# Designing a minibinder for a DivIVA domain-containing protein

The target is a DivIVA domain-containing protein from Micromonosporaceae.

Target sequence: MRQHRIAIQMTFESNPHGTDEQFEEFLDAVQQQLDDLDREVQIAASLARRTAEFATTLEAATFEEAVNTLLVDIRTALHAAECHTGNWPQYVATDRNLQELQDV

Starting binder: REYTRGEVERLLAEAIIEVSFEPDRIRVDIDLSERPRMSEEVRAIIAEIVAEALGPGSYVIRVGDVVMMFRVR

Structure prediction before any mutation:
């Protein structure tokens, strides 16, 4: 078992496009869902690009296992946020980029 | 353009910073006079400096177009 610092970046689309504030509120809801799963995830987002990077450190045997674990948690959080009635448009993740981050 | 921790500290010292303590999070809006490239390193430095100043909590930090969300224990 090793510690992996990983990040997954997603791009979100919606119709209508929505406001920057609505996207931020959506991401806040996603973070709450991740907290409910007891996963400490840092989110960094570009409001103009509608992108969000989800980063965490977790123990796994391999990088692939670490990424799959985080992906499952993100998908669970996105689904839960989609099932809640918020004042934002429905967001759909359309791109994914995976990174292993170096320790600082 | 690369920024060191010292340079980021100087930018923050000159910035307009608004802090709001909400029931479940600490919101920090930062308006920098100079816009650094918001790389992971710069974002981490800003987050660290803010967390050192304000302590434990759940943070939402906005710097221009970039928003950072994280928890400090």
């Amino acid at each position: 078992m090793r510690q992996h610092r990983i990040a997954i970046q997603m791009t979100f689309e919606s119709n209508p496009h929505g406001t920057d504030e609505q996207f931020e509120e959506f991401l806040d809801a996603v973070q709450q869902q991740l907290d409910d799963l007891d996963r400490e995830v840092q989110i960094a987002a570009s409001l103009a690009r509608r992108t969000a990077e989800f980063a965490t450190t977790l123990e796994a045997a391999t990088f692939e296992e670490a990424v799959n674990t985080l992906l499952v948690d993100i998908r669970t959080a996105l689904h839960a946020a989609e099932c809640h009635t918020g004042n934002w448009p429905q967001y759909v993740a359309t791109d994914r980029n995976l990174q292993e981050l170096q320790d600082v | 353009r690369e920024y060191t921790r010292g340079e980021v500290e100087r930018l923050l010292a000159e910035a307009i910073i608004e802090v709001s303590f909400e029931p479940d999070r600490i919101r920090v809006d930062i308006d920098l006079s100079e816009r650094p490239r918001m790389s992971e390193e710069v974002r981490a430095i800003i987050a660290e400096i803010v967390a050192e100043a304000l302590g434990p909590g759940s943070y939402v930090i906005r710097v221009g177009d970039v928003v950072m969300m994280f928890r400090v224990r």

Every structure and outcome here reflects a computer prediction of the interface rather than a laboratory measurement.

## I45->L

Would the I45->L variant hurt the binder's grip on the target?

Result: No, predicted binding holds steady. Neither isoleucine nor leucine makes lasting contact with the target from this spot in the binder's second helix. The starting design remains the current lead.

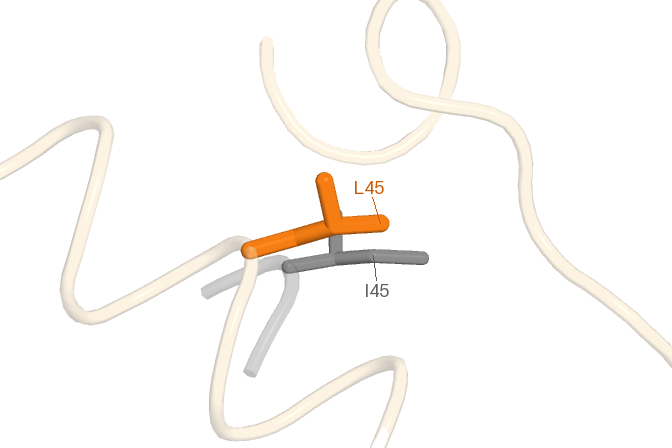
I45->L, with no target residue near enough to draw; close-ups show old side chains in gray, new ones in orange and target residues in blue. Dashes in these pictures mark polar contacts in a single prediction; only those that persist from model to model count as bonds in the text.

## D65->L

Does D65->L help or hurt?

Result: It hurts predicted binding. The binder's loop residue D65 hydrogen-bonds to target S46 and the backbone of L47 and A48, resting against all three. Leucine keeps only the backbone pairing and packing with L47, probably because its side chain cannot form hydrogen bonds.

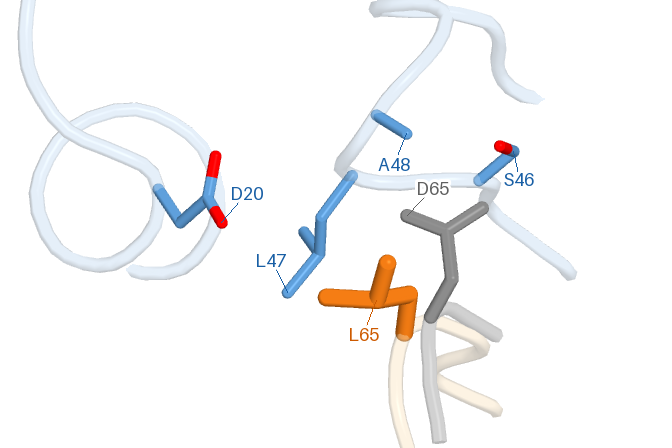
D65->L beside target S46, L47 and A48.

## D24->H

For binding to the target, is the D24->H variant an upgrade or a downgrade?

Result: Neither; the prediction is a sideways move. The binder's loop residue D24 only grazes target Q32, and histidine finds no stable partner. Binder R25 gains a hydrogen bond to target Q31, but the swap is not kept.

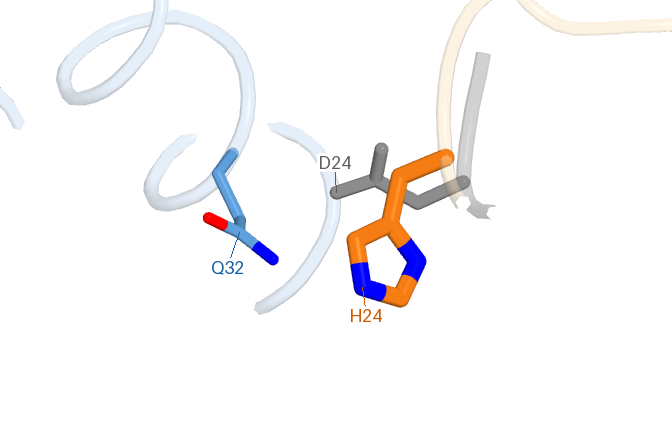
D24->H near target Q32.

## V66->M and M69->R

Would the variant with V66->M and M69->R loosen the binder's grip?

Result: Yes, it is expected to weaken binding. In the binder's fourth strand, M69 lies against target E24, L27, D28 and I43. Arginine forms salt bridges with E24 and D28 but gives up the packing on L27 and I43, while binder R27 loses its bridge to E24. Binder position 66 only brushes the target either way, so arginine is the likelier cause.

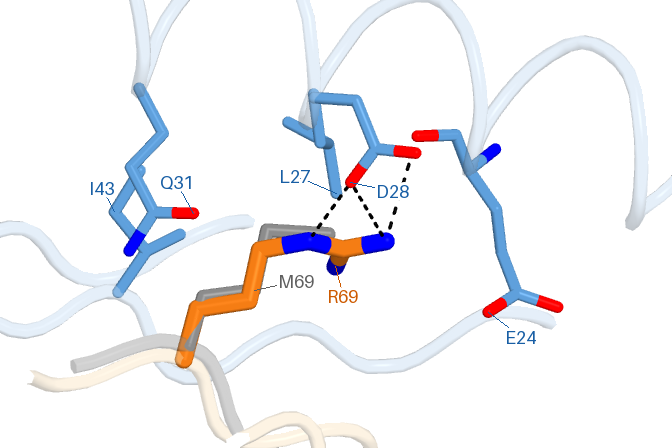
M69->R among target E24, L27, D28, Q31 and I43.

## M69->Q

Does M69->Q help or hurt?

Result: It hurts badly in the prediction. Glutamine preserves the backbone hydrogen bond to target I43 but none of methionine's packing. Since the two are similar in size, this suggests that the site needs nonpolar surface.

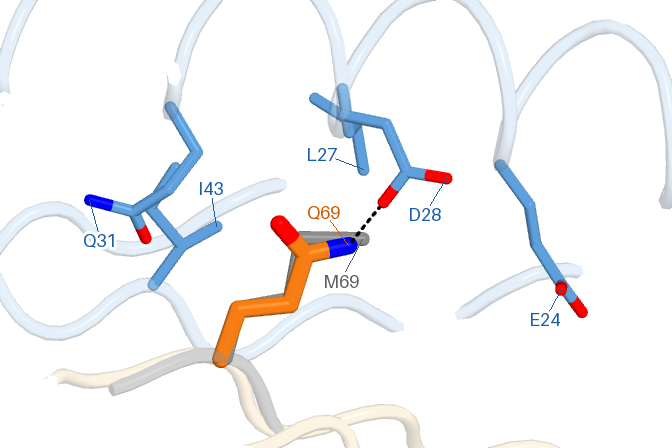
M69->Q among target E24, L27, D28, Q31 and I43.

## E40->R

Is the E40->R variant an upgrade or a downgrade for binding?

Result: A predicted upgrade. In the binder's second helix, E40 simply leans on target L101. Arginine keeps that contact and adds a salt bridge to target E53 and a hydrogen bond to Q99. Its reach and positive charge probably suit this acidic neighbor better. This variant becomes the current lead.

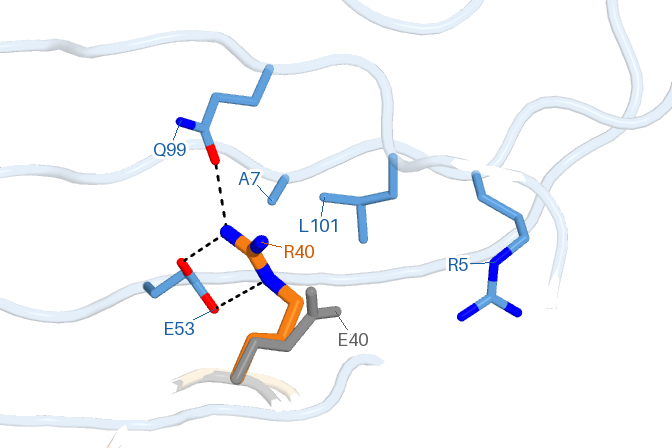
E40->R beside target E53, Q99 and L101.

## M69->H

Would the M69->H variant hurt the binder's hold on the target?

Result: Yes, modelled binding weakens. Histidine sits against target D28, Q31 and I43 but loses methionine's contacts with E24 and L27. Binder R27 also shifts its salt bridge from target E24 to D28. The polar ring may be a poor substitute for a greasy side chain that reaches L27.

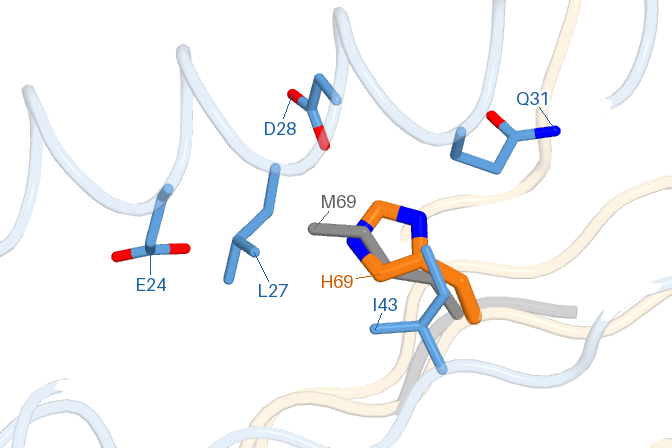
M69->H among target E24, L27, D28, Q31 and I43.

## D65->N and V67->A

Does pairing D65->N with V67->A help or hurt?

Result: Neither, by the prediction. Asparagine hydrogen-bonds to target S46, L47 and A48, suggesting that binder position 65 needs polarity more than charge. In the fourth strand, alanine keeps the backbone bond to target A45 and the contact with L47. It loses target E24, which binder V60 now touches. The swaps could offset each other, and neither is kept.

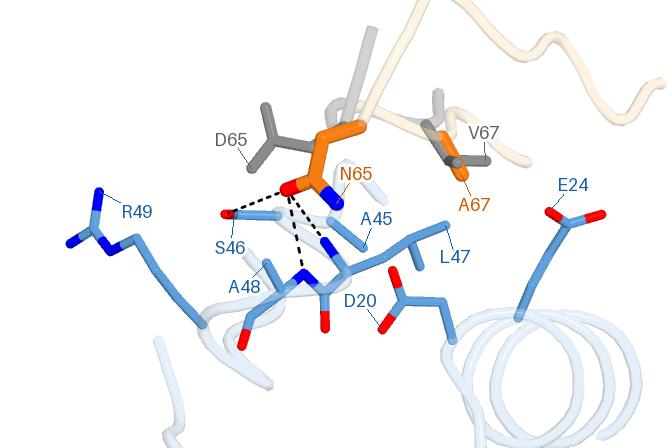
D65->N and V67->A near target E24, A45, S46, L47 and A48.

## S20->R and M69->F

Is the variant with S20->R and M69->F an upgrade or a downgrade?

Result: Neither; computed binding is about level. Phenylalanine covers target E24, L27, D28, Q31 and I43, so a nonpolar ring appears to fit. Position 20, in the binder's first strand, stays out of contact, and binder R71 loses its salt bridge to target D35. The current lead stands.

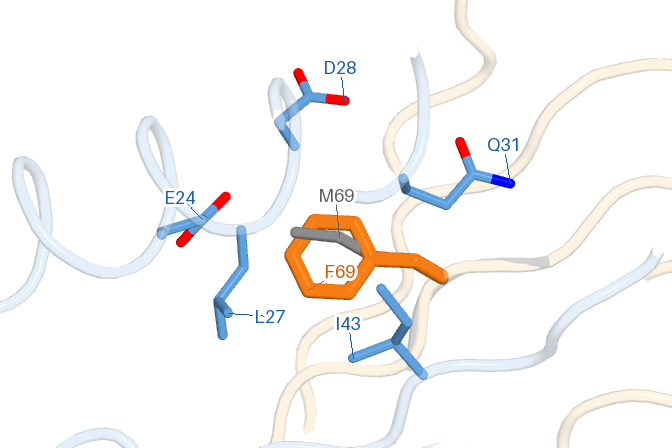
M69->F among target E24, L27, D28, Q31 and I43.

## S33->P and M69->R

Would combining S33->P with M69->R hurt the binder's grip?

Result: Yes, it is predicted to weaken binding. The binder's loop position 33 has no lasting target partner before or after. Arginine again bridges to target E24 and D28 while abandoning L27, hinting that charge pairs cannot replace nonpolar packing here, though proline may also contribute.

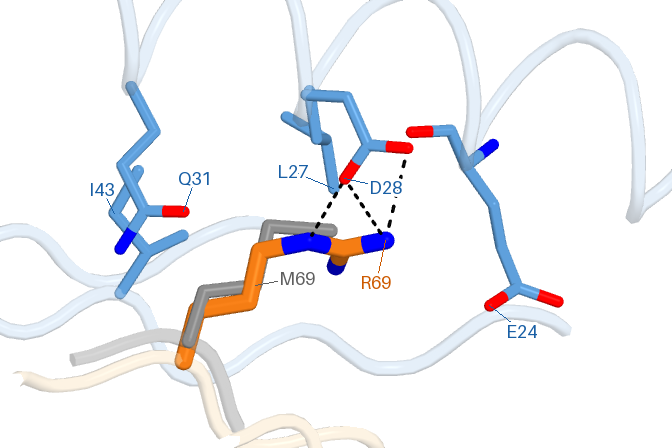
M69->R beside target E24, L27, D28, Q31 and I43.

## R25->P, M68->S and F70->E

Do R25->P, M68->S and F70->E together help or hurt?

Result: They hurt predicted binding severely. Proline removes the salt bridge from the binder's second strand to target D28 and may distort that strand. In the fourth strand, serine settles against target A44, while glutamate replaces phenylalanine's packing on target Q42 with a hydrogen bond. No single swap can be assigned the blame.

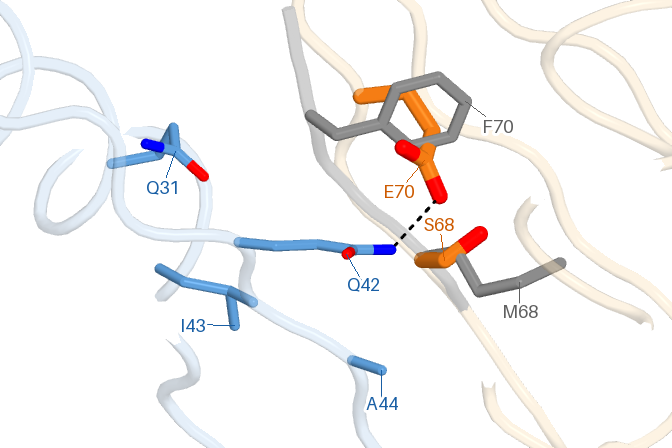
M68->S and F70->E near target Q31, Q42, I43 and A44.

## D65->S, V67->F and R71->S

Is the variant with D65->S, V67->F and R71->S an upgrade or a downgrade?

Result: A steep predicted downgrade. Binder S65 retains only the backbone bond to target L47, and S71, in the fourth strand, loses the salt bridge to target D35. Phenylalanine adds packing against target L27 and A45. The lost polar contacts may outweigh that gain, or the ring itself may fit poorly.

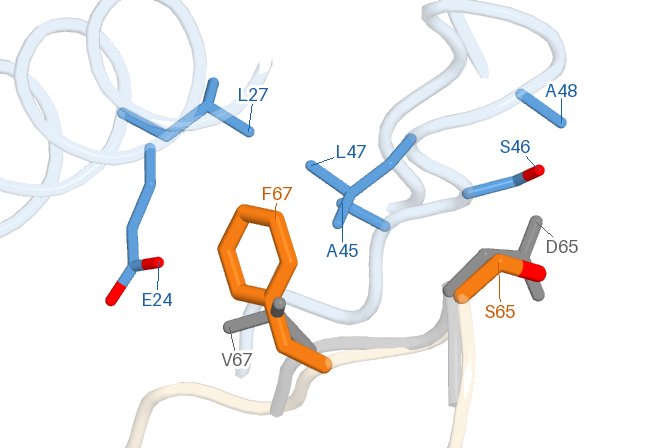
V67->F and D65->S near target E24, L27, A45, S46, L47 and A48.

## S58->K and M69->W

Would the variant with S58->K and M69->W weaken the binder's grip?

Result: No, it is expected to improve it. From the binder's third strand, lysine forms a salt bridge with target D35, where serine had no partner. Tryptophan keeps methionine's packing on target E24, L27 and D28, extends it over Q31, I43 and A45, and hydrogen-bonds to D28. A broad ring with one NH group plausibly suits this partly greasy, partly acidic patch. Either swap could drive the gain, and both join the current lead.

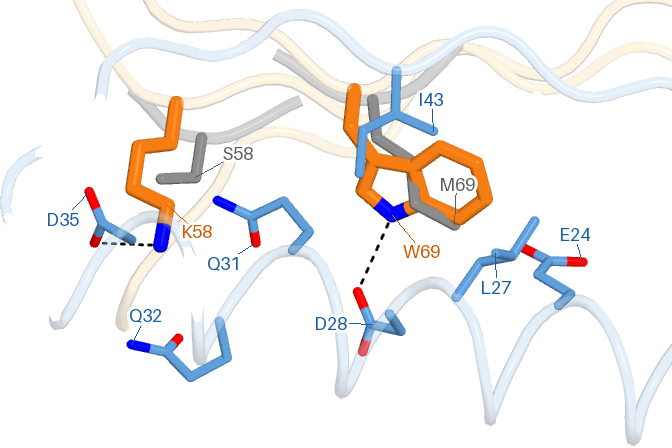
M69->W and S58->K among target E24, L27, D28, Q31, D35 and I43.

## I16->R

Does I16->R help or hurt?

Result: Neither; modelled binding is much the same. This position in the binder's first strand does not engage the target with either side chain, and the swap is left behind.

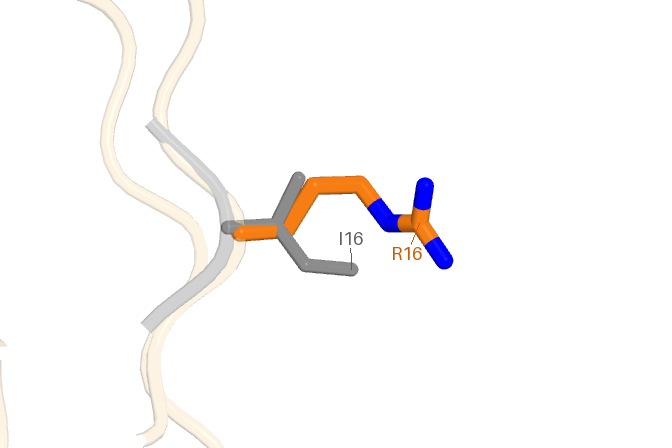
I16->R, with no target residue close enough to show.

## R40->Q, F70->A and R71->M

Is the variant with R40->Q, F70->A and R71->M an upgrade or a downgrade?

Result: A downgrade in computed binding. Glutamine still touches target L101 but loses E53 and Q99. Alanine no longer reaches target Q42, and methionine cannot form the salt bridge to target D35. Any of these losses could matter.

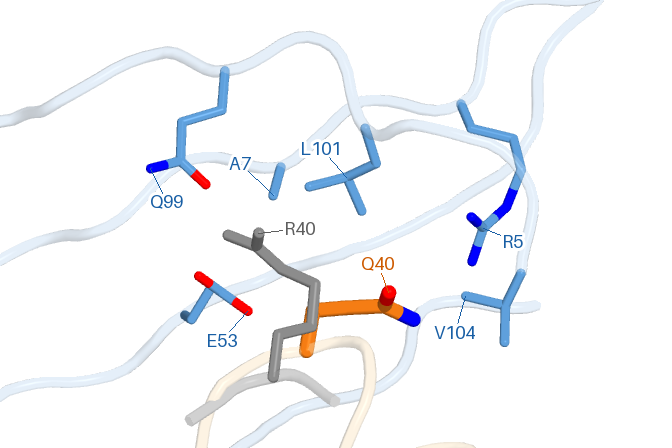
R40->Q beside target E53, Q99 and L101.

## E22->L, R37->P and R73->H

Would the variant with E22->L, R37->P and R73->H hurt the binder's grip?

Result: No, predicted binding improves. At the binder's last residue, histidine trades a salt bridge with target E40 for a hydrogen bond and packing. Binder K58 also gains a hydrogen bond to target Q31. Binder positions 22 (first strand) and 37 (a loop) stay off the interface, so the contacts do not fully explain the gain. All three swaps enter the current lead.

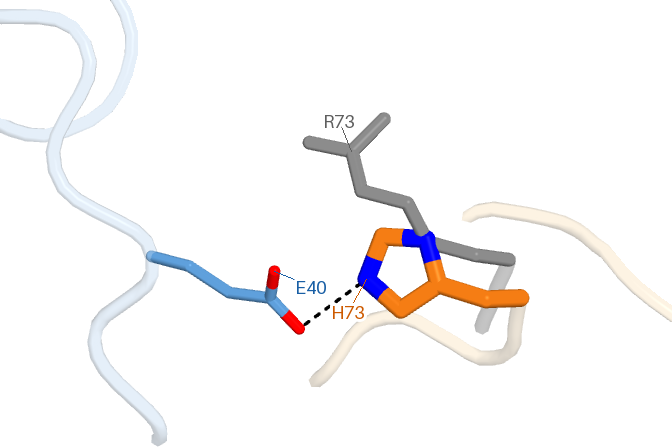
R73->H beside target E40.

## What the predictions favor

The best design overall carries E22->L, R37->P, E40->R, S58->K, M69->W and R73->H. It is predicted to bind far better than the starting design, with a confidently modelled interface.

Final binder: REYTRGEVERLLAEAIIEVSFLPDRIRVDIDLSERPPMSREVRAIIAEIVAEALGPGKYVIRVGDVVMWFRVH

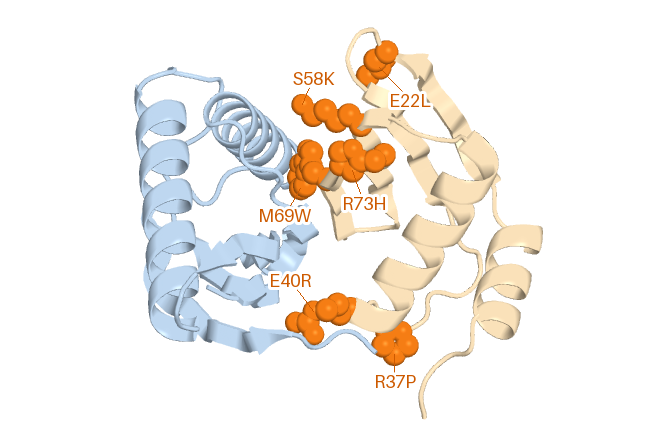
The whole final complex, with the target pale blue, the binder pale orange and side chains that differ from the start as orange spheres.

The predictions favor a binder whose fourth strand and preceding loop pair with the backbone of target I43, A45 and L47. Binder position 69 does best with a large, mostly nonpolar side chain that reaches target L27: methionine, phenylalanine or, in the best design, tryptophan. Binder position 65 favors aspartate or asparagine for hydrogen bonds around target S46, while binder V67 and F70 supply flanking packing.

Around this core, the favored designs meet the target's acids with positive charge: binder R40 and R43 with target E53, K58 and R71 with D35, R25 with D28, and R27 and R62 with E24. Of these, only R40 shows its benefit through a single swap.

The predictions argue against glutamine, histidine or arginine at binder position 69, even when new salt bridges form, and against leucine at 65. They also disfavor combined swaps that strip away several of the contacts made by binder R25, R40, D65, F70 and R71.